Designing a minibinder against a Mesorhizobium DUF4440 protein

The target is a DUF4440 domain-containing protein from Mesorhizobium. Its binding site lies mostly on beta strands, with some neighbouring loops, and mixes hydrophobic, polar and charged side chains.

Target sequence: MRPVKSFAFAAVLLLSSALSAAAQSARGDIEAALMKFTDAFNSGNAAAVGQLYTEDAAVLPPDGKRVDGRKGVEEFWQGAIKGGMKNLTLKAVEVEESANLAYEVGAFTLDVPSKDGALSTLAGKYIVVWKKGDDGTWRLHRDIWNLGAAQ

Starting minibinder, 63 residues: MNKVIDKEDGNFLRVYDFGDGTVIYRIQFNEEIKYFYSDEDEIVSITEEEFEKLLKIWEEKNA

In silico complex, binder last:
Amino acid sequence: MRPVKSFAFAAVLLLSSALSAAAQSARGDIEAALMKFTDAFNSGNAAAVGQLYTEDAAVLPPDGKRVDGRKGVEEFWQGAIKGGMKNLTLKAVEVEESANLAYEVGAFTLDVPSKDGALSTLAGKYIVVWKKGDDGTWRLHRDIWNLGAAQ
Amino acid sequence: MNKVIDKEDGNFLRVYDFGDGTVIYRIQFNEEIKYFYSDEDEIVSITEEEFEKLLKIWEEKNA
Repeated sequence: MRPVKSFAFAAVLLLSSALSAAAQSARGDIEAALMKFTDAFNSGNAAAVGQLYTEDAAVLPPDGKRVDGRKGVEEFWQGAIKGGMKNLTLKAVEVEESANLAYEVGAFTLDVPSKDGALSTLAGKYIVVWKKGDDGTWRLHRDIWNLGAAQ
Repeated sequence: MNKVIDKEDGNFLRVYDFGDGTVIYRIQFNEEIKYFYSDEDEIVSITEEEFEKLLKIWEEKNA
């Protein structure tokens, strides 16, 4: 194969990457942030989880009080980790971007302790409002979930 | 049910939980408003009209 094909292929990949970034920039960045979230949570690092949220973020658990602010959110997830919750998975299903905001509809699974000490897997679904900061980073701004398998 | 009102950045979020696994959402993105419905099976976009009908039911249950 001639070097010209390799060069043209690289140029097409560069353009495709740029177009993909423009067309999927929020979704790709959000999927990367979800990986950071699961890595931090599953490593027991609530401080790293908290850093993925905006300073004035809120989480809205299905049966609990609203939790406000990055510090409160960190403490919330620390409580979940200390309570033995682990093996979190997150999957983005739908992402829609509007300027510096985006919403993500997604699904999660999470292992939680039962009374007999065994782990039970919960499934659920969520909406996250993401906000792109002045530093260009997408962070969780409003995090809302409930139980029940997503389609 | 707790409501989240965020006027500082224009990001306005309200969540209405029916207590039976059904939830409706109103999310304000600056000049846009999005409405969602969820149950045990799905989360889907809904119209403002559909949201308002469900909200009236929620208000009657939580009066």

All the structures and binding outcomes here are computed, and none is measured. Each mutant changes one binder residue in the incumbent, the best design so far, and is compared with it.

1. Where does the mutant with aspartate in place of Phe29 land relative to the starting design? Result: Below it in the predictions, so the start remains the incumbent. Phe29, on the binder's third strand, rests against target Ser98, Leu101, Ala102, Tyr103 and Val129. With aspartate, no reliable bound arrangement emerges, probably because burying a charge on this largely nonpolar patch is costly.

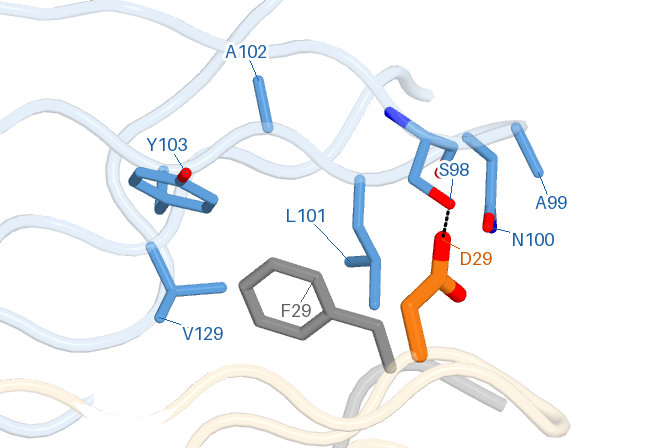
Aspartate (orange) in place of binder Phe29 (gray), with target residues in blue, including Leu101, Tyr103 and Val129. Dashes in these pictures mark polar contacts in a single prediction; some don't hold up in repeat predictions, and the text doesn't count them.

2. What happens to binding with isoleucine in place of Phe29? Result: It is predicted to go up, and this mutant becomes the incumbent. Ile29 keeps target Ser98, Leu101 and Ala102 but gives up Tyr103 and Val129, while binder Ile43 loses target Tyr126. Lost contacts do not explain a gain, though a beta-branched side chain may suit the strand better.

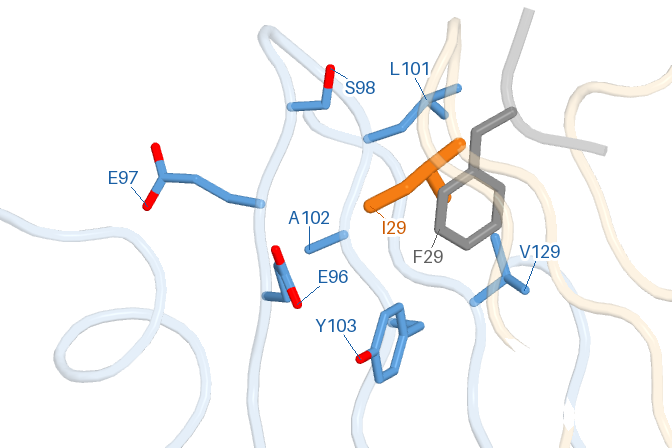
Isoleucine in place of Phe29, near target Ser98, Leu101, Ala102 and Tyr103.

3. Is leucine in place of Glu32 expected to enhance or reduce affinity? Result: It is expected to enhance it greatly, and the mutation is carried forward. Glu32, on the fourth strand, lies against target Glu96, putting two negative charges together. Leucine keeps that packing without the charge, so relief of repulsion is the likely cause. Elsewhere, binder Phe12 gains contact with target Leu101, and binder Ile5 loses target Arg66.

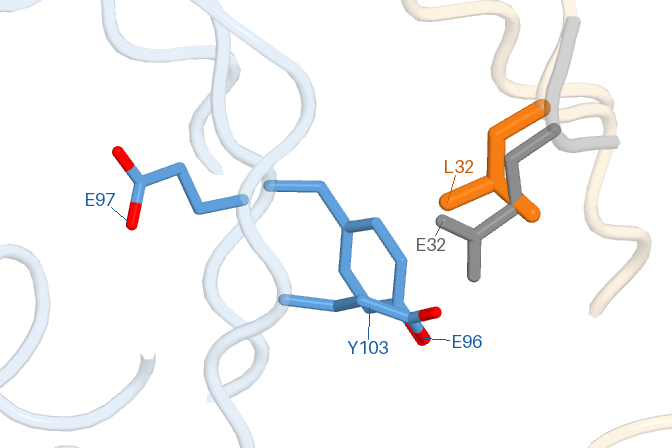
Leucine in place of Glu32, near target Glu96, Glu97 and Tyr103.

4. Where does asparagine in place of Ser38 land relative to the incumbent? Result: It is computed to fall below it, and serine stays. In the incumbent, this fourth-strand serine only grazes target Lys125 and Asn146. Asparagine hydrogen-bonds to Lys125, as does the backbone of binder Glu40, and binder Asp6 gains a salt bridge with target Arg142. The added contacts leave the decline unexplained.

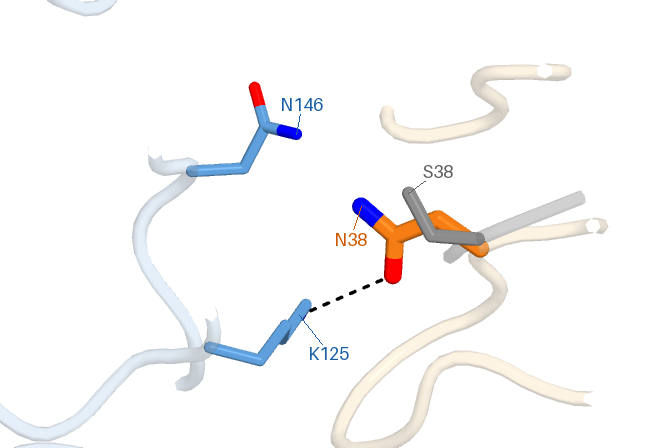
Asparagine in place of Ser38, near target Lys125 and Asn146.

5. How does binding respond to leucine in place of Glu40? Result: It is predicted to stay put, and the incumbent stands. Either residue at this loop position forms a backbone-to-backbone hydrogen bond with target Ala149, which may be why the side chain matters little. Binder Ile27 loses its contact with target Tyr103 at no evident cost.

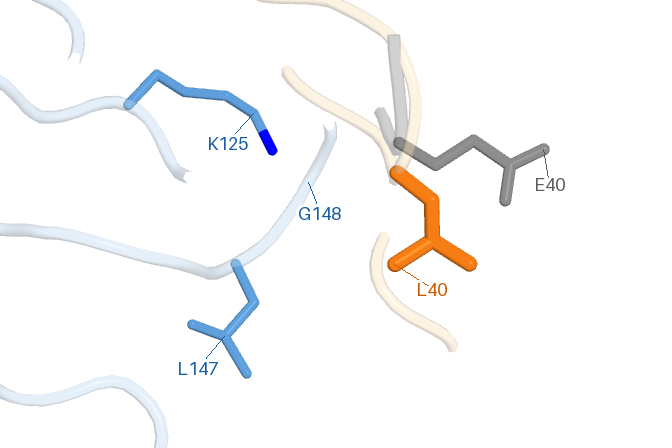
Leucine in place of Glu40, near target Lys125, Leu147 and Gly148.

6. Should leucine in place of Ile5 raise or lower affinity? Result: It is expected to lower it, so isoleucine is kept. Ile5, on the first strand, just brushes target Leu60. Leucine settles against target Leu60 and Arg66 and adds a backbone hydrogen bond to Arg66. These gains do not account for the result, but leucine's weaker preference for strands may contribute.

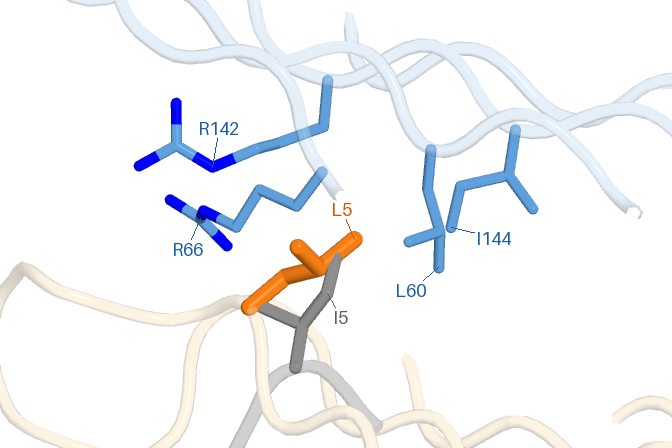
Leucine in place of Ile5, near target Leu60, Arg66 and Arg142.

7. How does the mutant with serine in place of Phe12 rank against the incumbent? Result: Below it in the modelling, and it is set aside. Phe12, on the second strand, leans on target Leu101 and His141, whereas serine makes no lasting contact. The lost hydrophobic packing seems to outweigh gains elsewhere, including a salt bridge from binder Asp9 to target Lys131.

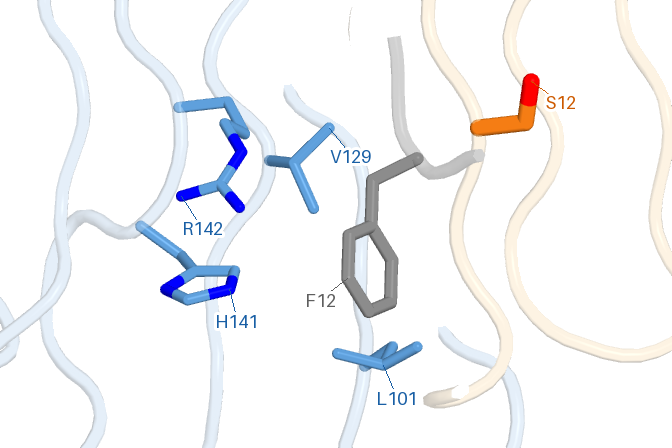
Serine in place of Phe12, near target Leu101, Val129 and His141.

8. What happens to binding with proline in place of Phe36? Result: It is predicted to drop sharply, and phenylalanine stays. Phe36, on the fourth strand, covers target Tyr103, Val105 and Ile127, while the mutant cannot be placed on the target with confidence. Proline removes the aromatic ring and also lacks the backbone NH used in strand pairing, so both packing and fold may suffer.

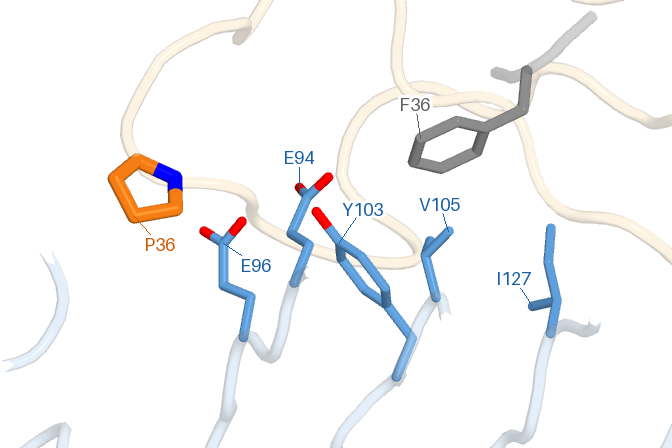
Proline in place of Phe36, overlaid on the incumbent's pose, near target Tyr103, Val105 and Ile127.

9. Is methionine in place of Phe12 expected to enhance or reduce affinity? Result: It is expected to do neither, so Phe12 remains. Methionine preserves the contacts with target Leu101 and His141 and also reaches Val129. Taken with the serine mutant, this suggests that the position needs hydrophobic bulk in this incumbent, though not necessarily a ring.

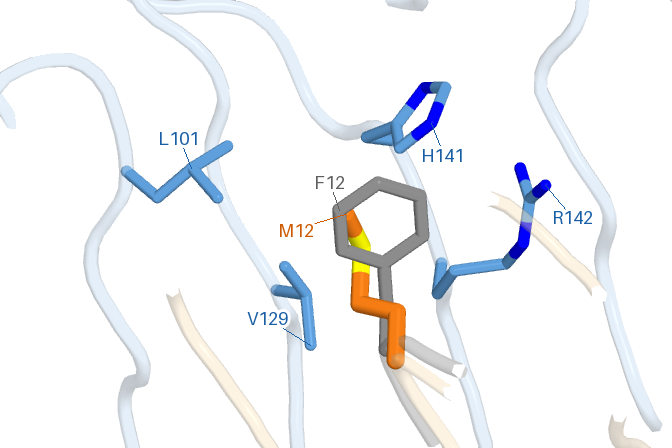
Methionine in place of Phe12, near target Leu101, Val129 and His141.

10. Where does tryptophan in place of Val15 land relative to the incumbent? Result: On par by prediction, and valine is retained. Val15, on the second strand, touches target Ile144, and tryptophan extends to target Leu60 as well. Binder Asp6 also pairs with target Arg142, and binder Leu32 meets target Tyr103. There is apparently room for a large ring, but no net reward.

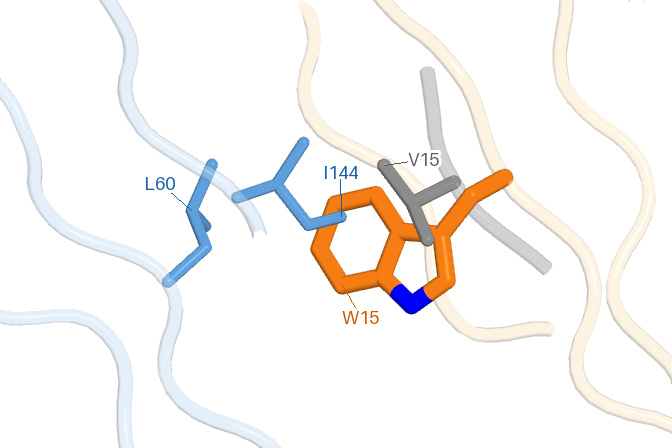
Tryptophan in place of Val15, near target Leu60 and Ile144.

11. What does leucine in place of Asn11 do to binding? Result: Predicted binding rises greatly, making this mutant the incumbent. Asn11, on the second strand, has no stable partner, whereas leucine sits against target Val129, a plausible hydrophobic match. Binder Val4 gains target Leu60, and binder Asp6 forms salt bridges with target Arg66 and Arg142. Meanwhile, binder Phe12 leaves target Leu101 and His141, and binder Val15 leaves target Ile144, so part of the benefit may come from a wider resettling.

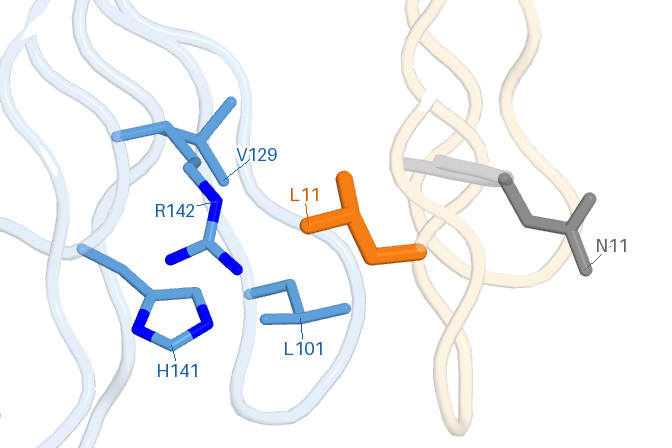
Leucine in place of Asn11, with the earlier binder overlaid on the new pose, near target Leu101, Val129 and His141.

12. Should tyrosine in place of Glu42 strengthen or weaken binding? Result: Neither is expected, and the incumbent is unchanged. Glu42, on the fifth strand, skims target Lys125 and Ala149, and tyrosine skims only Lys125. Neither side chain seems engaged enough to matter.

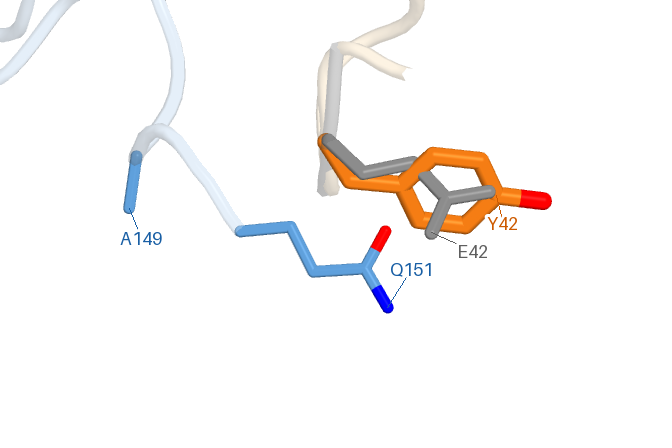
Tyrosine in place of Glu42, near target Ala149 and Gln151.

13. How does the mutant with alanine in place of Gly10 compare with the incumbent? Result: It is computed to rank below it, so glycine stays. Both residues make only glancing contact with target Leu101, so the contacts offer no explanation. This binder loop may need a backbone shape that glycine adopts more easily.

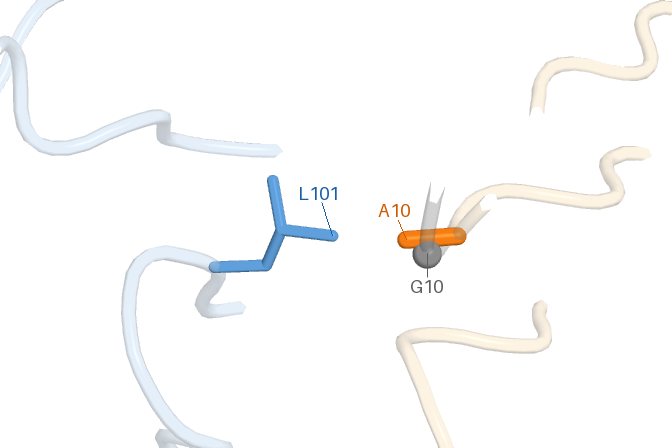
Alanine in place of Gly10, near target Leu101.

14. What happens to binding with glycine in place of Asp39? Result: It is modelled as holding steady, and aspartate is kept. This fourth-strand position hydrogen-bonds to target Lys125 through its backbone with either residue, suggesting that the side chain is dispensable. Binder Glu40 regains its backbone bond to target Ala149 without evident benefit.

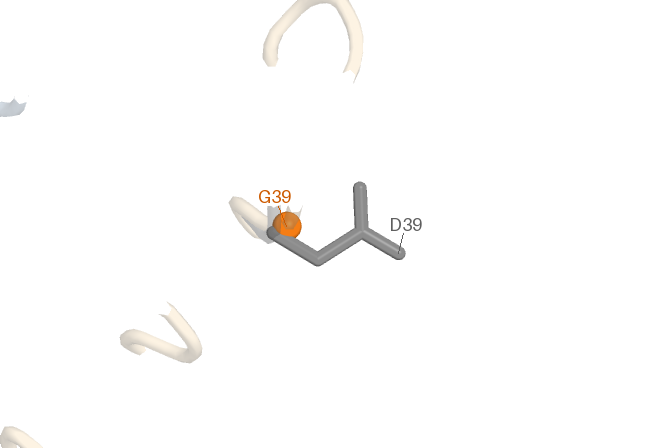
Glycine in place of Asp39, with no target residue close enough to show.

15. Is methionine in place of Ile29 expected to enhance or reduce affinity? Result: It is expected to do neither, and isoleucine remains. Methionine keeps the backbone hydrogen bond to target Ser98 and the packing against Ser98, Leu101 and Ala102, and adds Tyr103. Binder Asn30 and Leu32 also gain contacts with target Ser98. Since unbranched methionine matches isoleucine, branching alone is unlikely to explain the preference here, and a nonaromatic hydrophobic side chain may simply fit best.

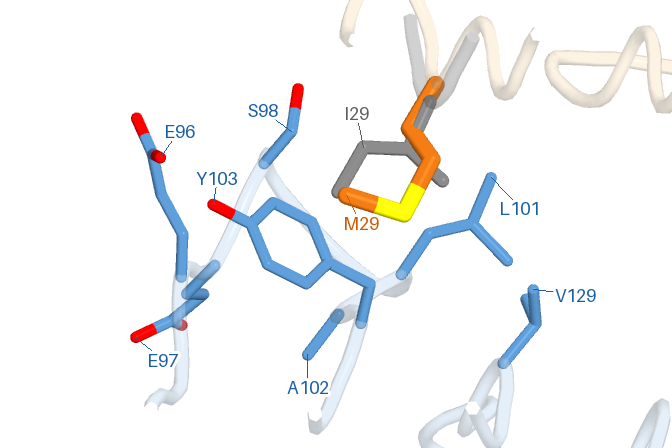
Methionine in place of Ile29, near target Ser98, Leu101, Ala102 and Tyr103.

16. Where does serine in place of Asp41 land relative to the incumbent? Result: Level with it in the predictions, so the mutation is not adopted. Either residue in this binder loop scarcely reaches target Ala149, Ala150 and Gln151, which probably leaves the charge with little role in binding.

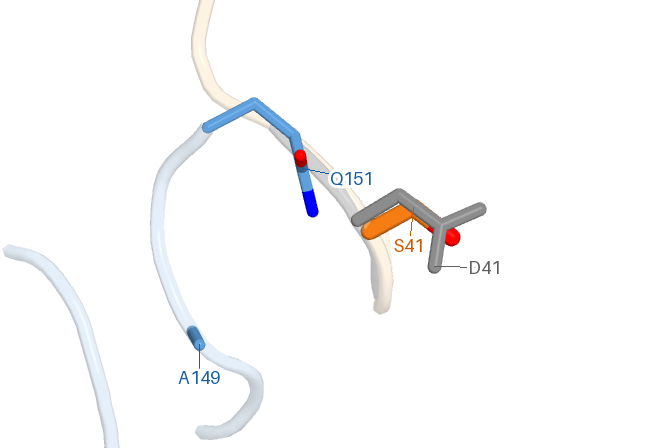
Serine in place of Asp41, near target Ala149 and Gln151.

The best design overall carries isoleucine in place of Phe29, leucine in place of Glu32 and leucine in place of Asn11. It is predicted to bind far better than the start, and its interface is modelled with confidence.

Final sequence: MNKVIDKEDGLFLRVYDFGDGTVIYRIQINELIKYFYSDEDEIVSITEEEFEKLLKIWEEKNA

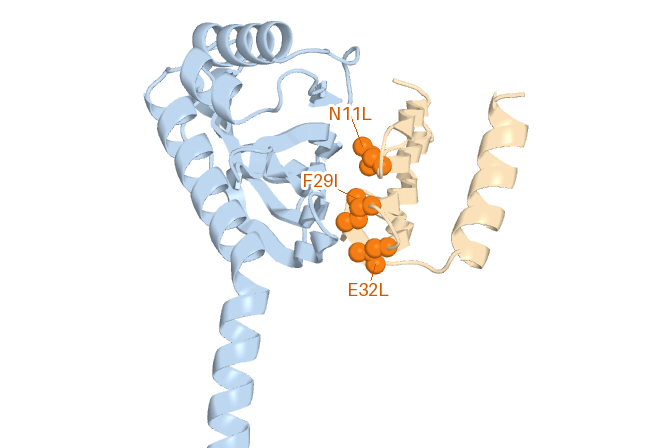
The final complex, with the target pale blue, the binder pale orange and side chains that differ from the start as orange spheres.

What does this target want from a binder? The predictions favor a hydrophobic sheet face laid across the target's strands. Binder Phe36 and Ile43 together cover target Tyr103, Val105, Lys125 and Ile127, binder Tyr25 and Ile27 also meet Ile127, and binder Leu13 rests on target Arg142 and Ile144. Polar links accompany this packing, including binder Asp6 with target Arg66 and Arg142, and binder Tyr25 with target Asn146.

Among the side chains tried, the predictions favor leucine at binder position 11 against target Val129, isoleucine or methionine at 29 beside target Leu101, and uncharged leucine at 32 next to target Glu96. They disfavor acidic residues at binder positions 29 and 32 and proline at 36, along with leucine at 5, alanine at 10, asparagine at 38 and serine at 12, the last tested only while Phe12 lies against the target. The mutations at binder positions 15 and 39 to 42 make little difference, and extra contacts alone are no assurance of better predicted binding.